The target is carboxymuconolactone decarboxylase from Burkholderia.

Target sequence: MNPIEQNADLLHLFNPDGVRLANETVRPVFPDLVDKLASDIYGYAYRRPGIDLKTRHLVTLGVISAMGGCENQLRFQLGAALHLGISVEQIREVFIQVQVFAGNARAFNAAAIFKSVADEFQNNE

Starting minibinder sequence: QSLLELLKDVRDKTTDPESISFLDEQIDYYENQGKEESPEDFVMGFVLYAMFKGGVSPETLKAFKRIWDAVQ

Modelled complex:
Amino acid sequence: MNPIEQNADLLHLFNPDGVRLANETVRPVFPDLVDKLASDIYGYAYRRPGIDLKTRHLVTLGVISAMGGCENQLRFQLGAALHLGISVEQIREVFIQVQVFAGNARAFNAAAIFKSVADEFQNNE
Amino acid sequence: QSLLELLKDVRDKTTDPESISFLDEQIDYYENQGKEESPEDFVMGFVLYAMFKGGVSPETLKAFKRIWDAVQ
């Protein structure tokens, strides 16, 4: 089994179509990178027991939002949060933290991206 | 070579309308609002995005593979 299949449990929680998209669409072009990302994120970081899954994902949202310049990853991670069942209210709390510690511009950009992601999530239910 | 220069080069070689639309959006973002992002970080984030968002064309994926290979 490749790393996507080995971590199908987590991929399905973050994206119901993640295993299919990764193997059928993305792997044919990025076989090594897909396997590395799956191994590092779902085989290692998100497998660690020290904090629960939703808490770990909120930390990820904070890091990516504060870094800036990571629009595609931020869109993915916000969408994954919704699929995981993290509430809109919890995600807004992340933006509060980002505003205070990383500044208004990072927080407002992340919130704008989230509005787009949340609209798409609502429309595809 | 900067991410923006790489994106424009890929855009000039792309003929698929959906891929052109996506590339134009990325170029517009990095010209006007984005912090500079390394090409490696951009491609890694895009690959994660493609695993979430259906409808990413094979042509777009291959275009970004060329960026990835160029910066390895």

All structures and binding outcomes described here are computed predictions, and none has been measured.

## Mutant 1: F64L

The F64L mutant is expected to bind more strongly than the parent sequence, here the starting design. In binder helix 4, Phe64 only grazes the target's Phe30, whereas leucine packs against it. The smaller, branched side chain may fit better beside that ring. Elsewhere, binder Gln26 loses its hydrogen bond to target Asn72, while binder Lys35 moves clear of the like-charged target Arg106. F64L is carried forward.

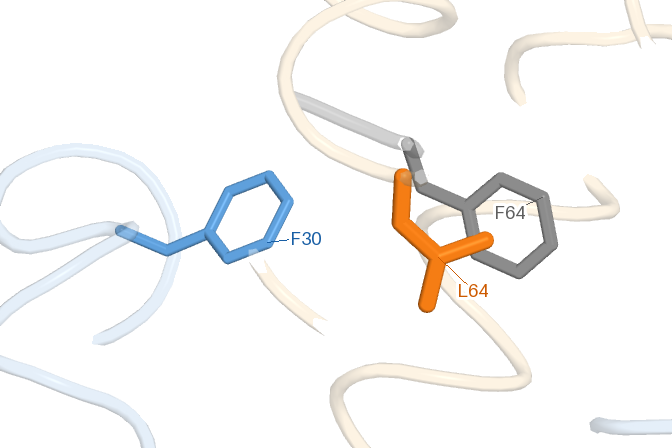
F64L beside target Phe30, with the old side chain in gray, the new one in orange and the target's residues in blue. In every panel, a dashed line is a polar contact in that particular model; the description keeps to bonds found in a majority of the models.

## Mutant 2: Y49M and G54P

If Y49M and G54P go ahead, the parent sequence is predicted to be outperformed. In binder helix 3, Tyr49 hardly reaches target Phe76, but the flexible methionine settles against target Asn72, Arg75 and Phe76. In the following loop, proline turns a glancing contact with target Leu21 into close packing. Either swap could account for the gain, and both are kept.

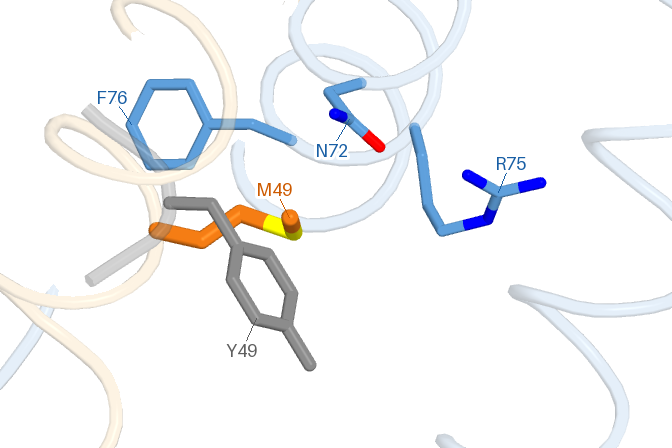
Y49M with target Asn72, Arg75 and Phe76.

## Mutant 3: K62L

Set against the parent sequence, K62L is judged worse in predicted binding. Lys62, in binder helix 4, has no lasting target contact, and leucine only brushes target Val29. The swap may trade a well-solvated charge for exposed hydrophobic surface. Binder Phe42 also loses its backbone hydrogen bond to target Asn72. K62L is dropped.

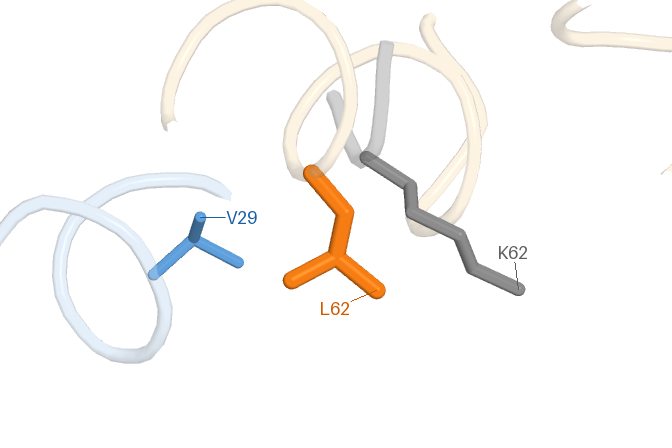
K62L with target Val29.

## Mutant 4: G45A

With G45A, modelled binding comes out weaker than for the parent sequence. Gly45, in binder helix 3, lies lightly against target Asn72, Gln73 and Phe76. Alanine packs against Asn72 and Gln73, but hydrogen bonds from binder Glu37 to target Glu71 and from binder Phe42 to target Asn72 disappear. Even a methyl group seems enough to disturb this close approach, so glycine stays.

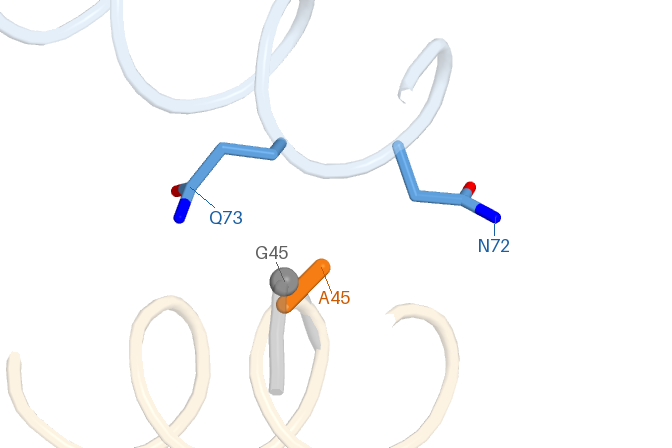
G45A with target Asn72 and Gln73.

## Mutant 5: F52H

The F52H mutant binds worse than the parent sequence, according to the prediction. Phe52, at the end of binder helix 3, nestles among target Leu11, Phe14, Asn15, Tyr42 and Phe76. Histidine keeps the backbone hydrogen bond to Asn15 and adds a hydrogen bond to Tyr42, but lets go of Leu11 and Phe14. The polar gain apparently cannot repay the lost hydrophobic packing, and the swap is set aside.

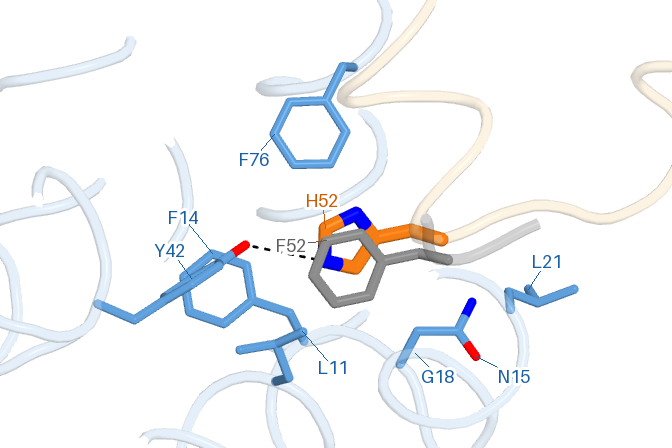
F52H among target Leu11, Phe14, Asn15, Tyr42 and Phe76.

## Mutant 6: K35G and G45A

The mutant with K35G and G45A is expected to bind more weakly than the parent sequence. Binder Lys35, in a loop, rests on target Glu71 and hydrogen-bonds to target Asn109; glycine does neither. Binder Ala45 again presses on target Gln73, and binder Glu37 loses much of its hold on target Gly69 through Glu71. Since G45A is unfavorable alone, the cost of K35G is unclear. Neither is kept.

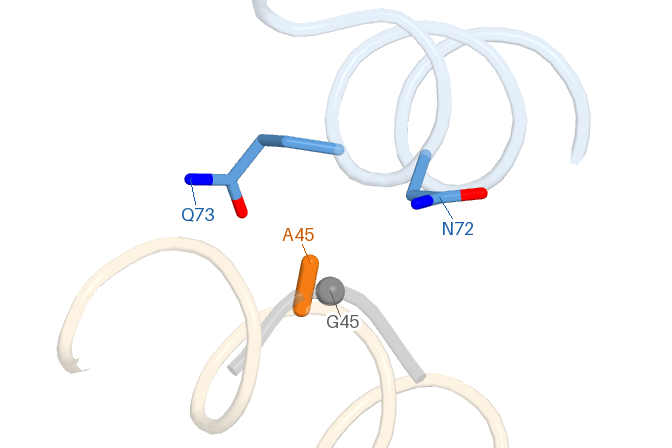
G45A in the double mutant, with target Asn72 and Gln73.

## Mutant 7: E37Q

If E37Q is made, the parent sequence is predicted to remain the better binder. From its loop, binder Glu37 lies along target Gly69, Cys70 and Glu71 and hydrogen-bonds to the backbone of Glu71 and Asn72. Glutamine loses the Gly69 contact and the Asn72 bond. A carboxylate probably suits these backbone NH groups better than a neutral amide does. Glutamate stays.

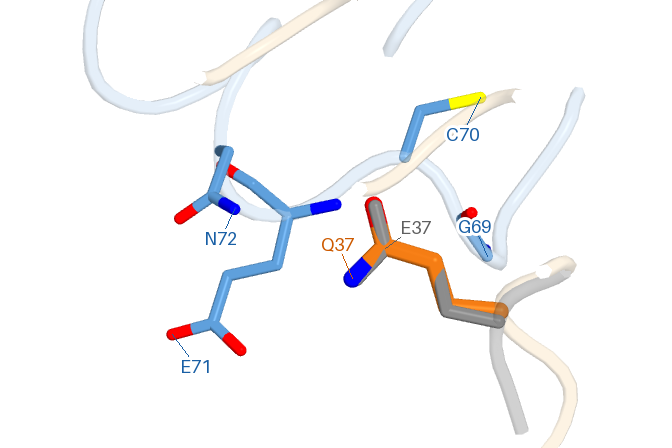
E37Q with target Gly69, Cys70, Glu71 and Asn72.

## Mutant 8: E37G

Compared with the parent sequence, E37G is judged far worse in computed binding and is discarded. Glycine leaves this binder loop position with no stable target contact. Hydrogen bonds from binder Lys35 to target Asn109 and from binder Phe42 to target Asn72 go as well. Together with the milder loss for glutamine, this suggests that Glu37 anchors the surrounding part of the binder.

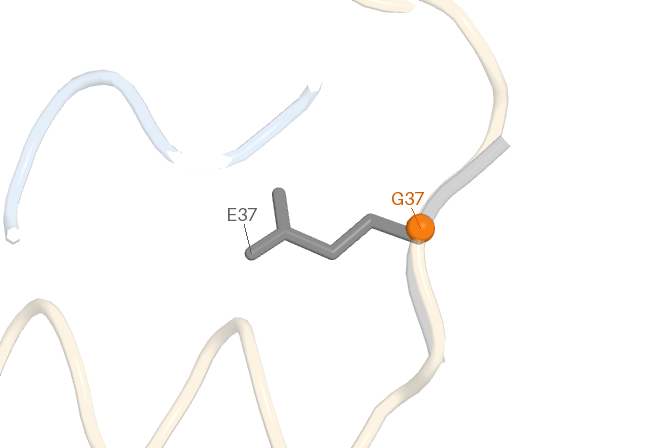
E37G, with the old binder laid onto the new pose and no target residue near enough to draw.

## Mutant 9: V10A and Q33E

With V10A and Q33E, predicted binding comes out stronger than for the parent sequence. Neither position, in binder helices 1 and 2 respectively, has a persistent target contact before or after. Binder Tyr29 gains packing against target Glu71, while binder Leu48 and Met51 lose touch with target Leu37 and Val26, respectively. These contacts do not explain the gain. Both swaps join the parent sequence.

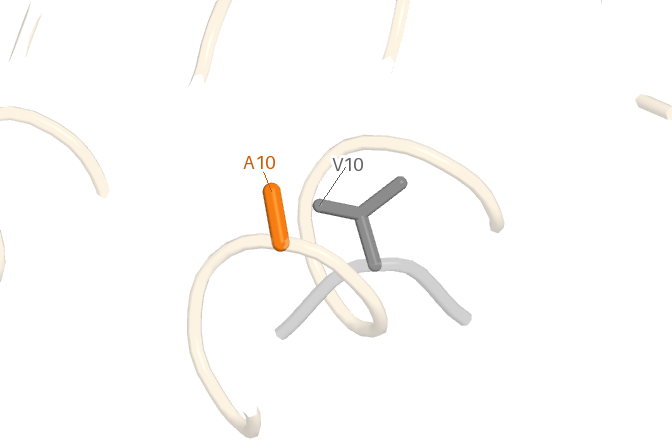
V10A, with no target residue close enough to show.

## Mutant 10: D12A and M44E

The mutant with D12A and M44E binds about as well as the parent sequence, as modelled. Position 12, in binder helix 1, holds no target contact either way. In helix 3, glutamate leans on target Leu33 as Met44 does, perhaps through its methylene groups. The pair is tolerated but not adopted.

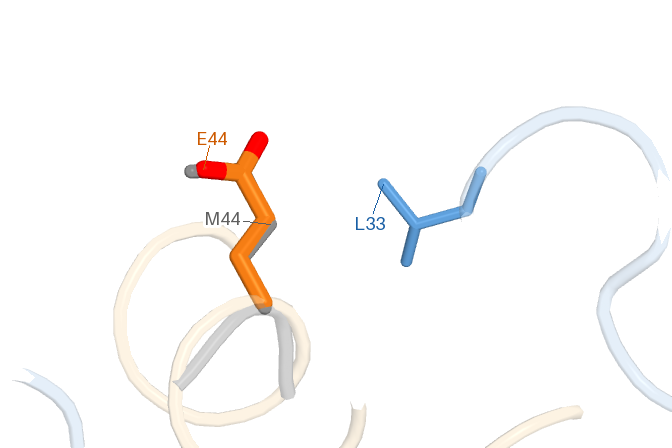
M44E with target Leu33.

## Mutant 11: M49Y and F52H

The mutant with M49Y and F52H is expected to show weaker binding than the parent sequence. Binder Met49, which now packs only against target Phe76, gives way to a tyrosine that skims target Arg75 and Phe76. Binder His52 again bonds to target Tyr42 while losing target Leu11 and Phe14. F52H alone could explain the decline, and both swaps are dropped.

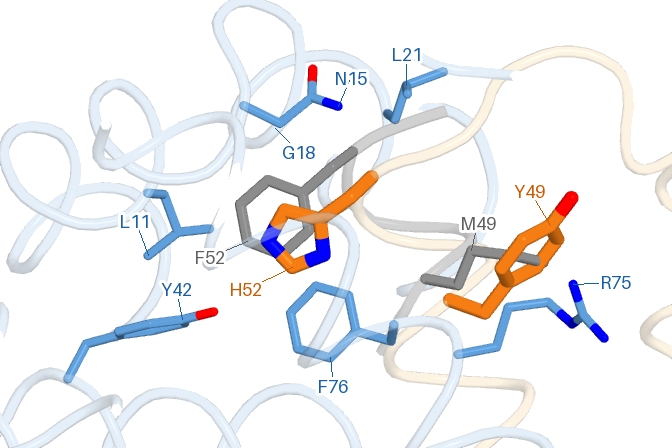
F52H and M49Y with target Leu11, Asn15, Tyr42, Arg75 and Phe76.

## Mutant 12: M49Y and A50S

If M49Y and A50S go ahead, the parent sequence is predicted to be the better binder by far, so it stands. Binder Tyr49 packs against target Arg75 in place of Phe76. Next to it in helix 3, serine puts a hydroxyl near target Leu21 and Val26, where alanine only grazes Val26. Lost Phe76 packing and a polar group in greasy surroundings may both contribute.

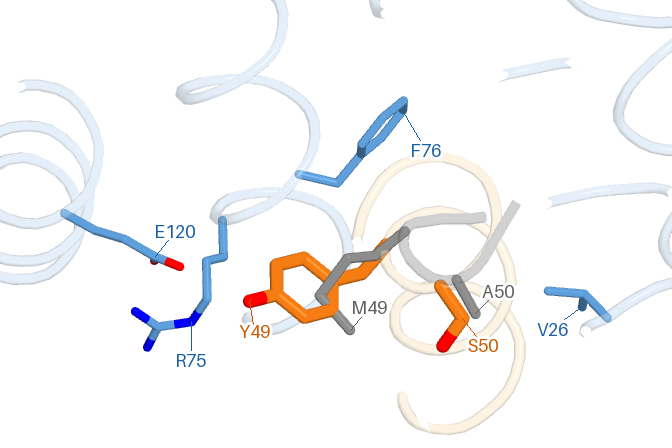
M49Y and A50S with target Val26, Arg75, Phe76 and Glu120.

## Mutant 13: Y29H and V43M

Weighed against the parent sequence, the mutant with Y29H and V43M is judged worse in predicted binding. Tyr29, in binder helix 2, hydrogen-bonds to target Glu71 and Arg75, but the shorter histidine reaches only Glu71. In helix 3, methionine meets target Phe30 just as Val43 does. The missing Arg75 bond is a plausible cause, though neither swap is tested alone. Neither is retained.

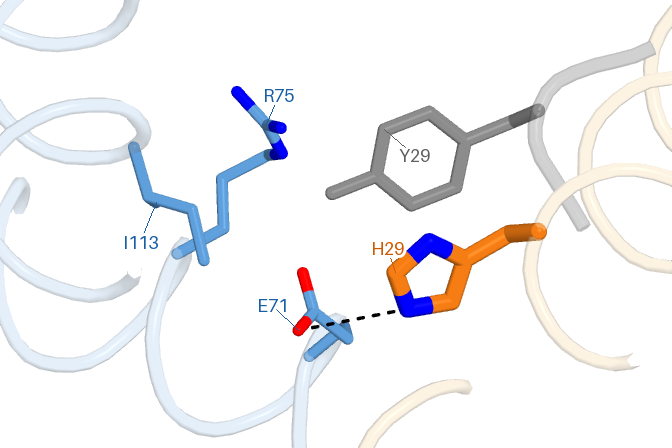
Y29H with target Glu71, Arg75 and Ile113.

## Mutant 14: L48F and M49R

With L48F and M49R, computed binding comes out much weaker than for the parent sequence. In binder helix 3, Leu48 sits against target Ile41 and Phe76, and phenylalanine also reaches target Leu37 and Gln73. Binder Arg49 keeps the Phe76 contact and hydrogen-bonds to target Asn72, but brings positive charge near target Arg75. Repulsion, crowding or both may outweigh the added contacts. The pair is rejected.

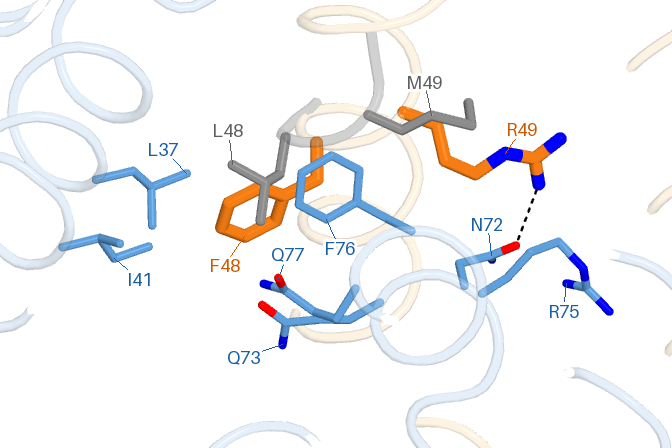
L48F and M49R with target Leu37, Ile41, Asn72, Gln73, Arg75 and Phe76.

## Mutant 15: V47I and M49Y

The mutant with V47I and M49Y binds far worse than the parent sequence in the prediction and is dropped. Val47, in binder helix 3, contacts target Phe30 and Leu33, and isoleucine adds target Val26 and Leu37. Binder Tyr49 leaves target Phe76 for Asn72 and Arg75. Binder Lys35 and Glu37 lose hydrogen bonds to target Asn109 and Glu71, respectively, suggesting that the combined bulk shifts the binder.

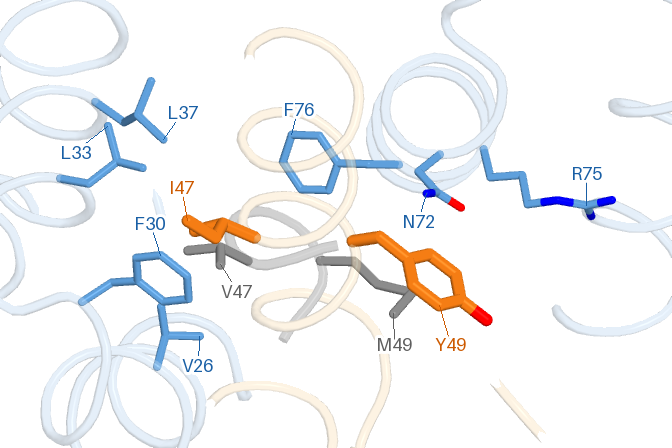
V47I and M49Y with target Val26, Phe30, Leu33, Leu37, Asn72, Arg75 and Phe76.

## Mutant 16: V47M and K65E

The mutant with V47M and K65E is expected to bind much more weakly than the parent sequence, which is retained. Before the swaps, binder Val47 meets target Phe30 and Leu33, and Lys65 in binder helix 4 lies across target Val29 and Phe30. The mutant cannot be placed reliably on the target, so its contacts are unknown. A longer side chain and a charge reversal could each upset the fit around Phe30.

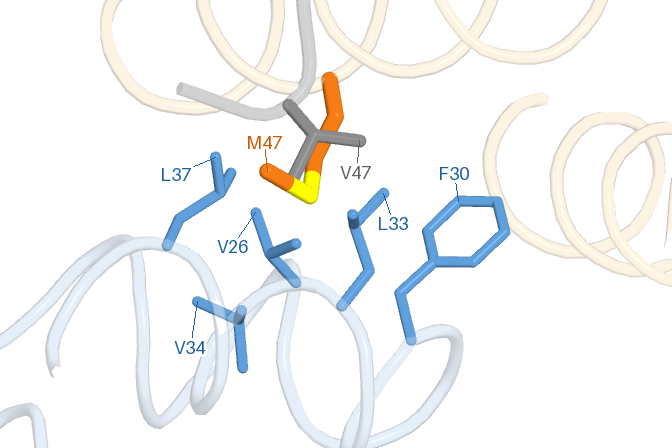
V47M with target Val26, Phe30, Leu33, Val34 and Leu37.

## Mutant 17: F42T and F52I

If F42T and F52I are made, the parent sequence is predicted to remain far ahead. Both remove rings from binder helix 3: Phe42 lies against target Asn72, and Phe52 among target Leu11, Phe14, Tyr42 and Phe76. No dependable bound arrangement emerges for the mutant. Short, beta-branched residues might underfill these sites or weaken the helix. Neither swap is kept.

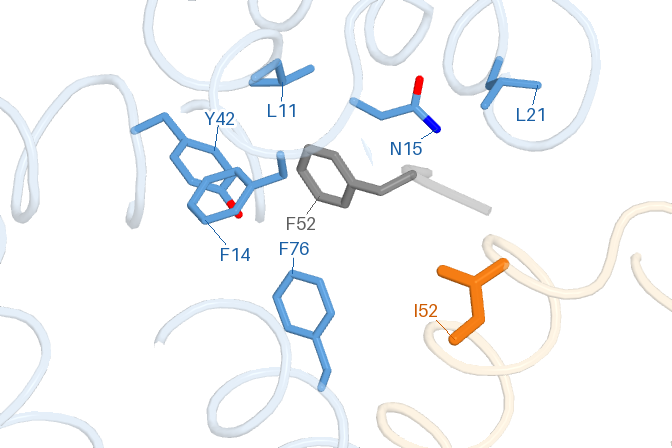
F52I, with the mutant laid onto the earlier design's pose beside target Leu11, Phe14, Asn15, Leu21, Tyr42 and Phe76.

## Mutant 18: S38N and F42Y

Against the parent sequence, the mutant with S38N and F42Y is judged about equivalent in modelled binding. At binder loop position 38, serine and asparagine both merely brush target Gly69. The binder's new Tyr42 preserves the packing and backbone hydrogen bond with target Asn72, so its hydroxyl appears to matter little. The parent sequence is unchanged.

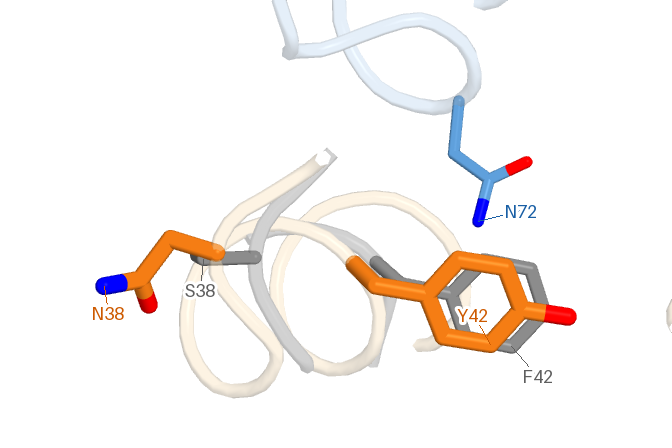
F42Y and S38N with target Asn72.

## Mutant 19: L48W and K65R

With L48W and K65R, predicted binding comes out far weaker than for the parent sequence. Binder Trp48 keeps target Ile41, reaches target Thr60, Gln73 and Gln77 and hydrogen-bonds to target Tyr42, but gives up Phe76. Binder Arg65 keeps lysine's packing, adding a hydrogen bond to the target's Val29 backbone and a salt bridge with its Asp32. Meanwhile, binder Tyr29 and Lys35 lose their bonds to target Glu71 and Asn109. The large indole may pry the interface apart, though its effect cannot be separated from that of K65R. Both are dropped.

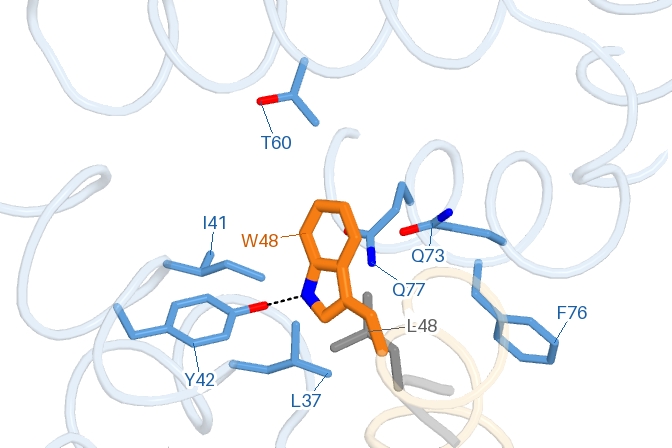
L48W with target Leu37, Ile41, Tyr42, Thr60, Gln73, Phe76 and Gln77.

## The final design and what the predictions favor

The best design is mutant 9, which carries V10A, Q33E, Y49M, G54P and F64L. It is predicted to bind far better than the starting design, with a confidently modelled interface.

Final sequence: QSLLELLKDARDKTTDPESISFLDEQIDYYENEGKEESPEDFVMGFVLMAMFKPGVSPETLKALKRIWDAVQ

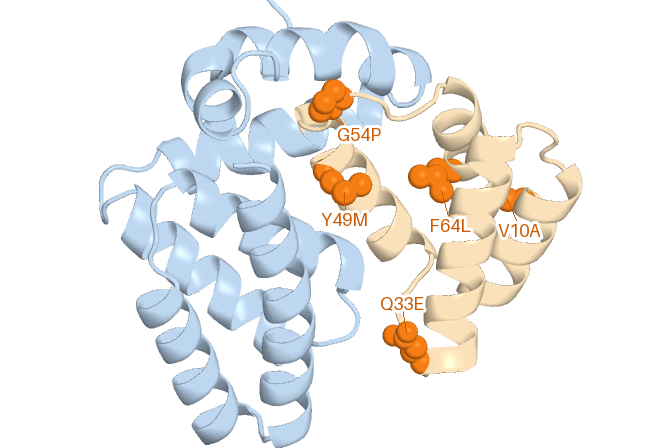
The whole final complex, with the target in pale blue, the binder in pale orange and side chains that differ from the start as orange spheres.

The predictions favor a closely fitted hydrophobic face on binder helix 3. That means phenylalanine at 52 for the target's Leu11, Phe14, Tyr42 and Phe76 pocket, medium-sized nonpolar residues at 48 and 49 against target Phe76, compact valine at 47 and glycine at 45. Binder Leu64, Lys65 and Trp68 suit the area around target Phe30, and binder Pro54 covers target Leu21.

On the polar side, they favor a carboxylate at binder position 37 for the target's Glu71 and Asn72 backbone, supported by the long hydrogen-bonding side chains of binder Tyr29 and Lys35. Binder positions 38 and 44 appear tolerant, and 42 accepts phenylalanine or tyrosine.

Single swaps argue against histidine at binder position 52, a side chain at 45, leucine at 62 and loss of the carboxylate at 37. Paired swaps warn, less directly, against extra bulk at 47 or 48 and against tyrosine or arginine at 49. Added contacts in helix 3 tend to be disfavored when they cost hydrogen bonds to target Glu71 and Asn72.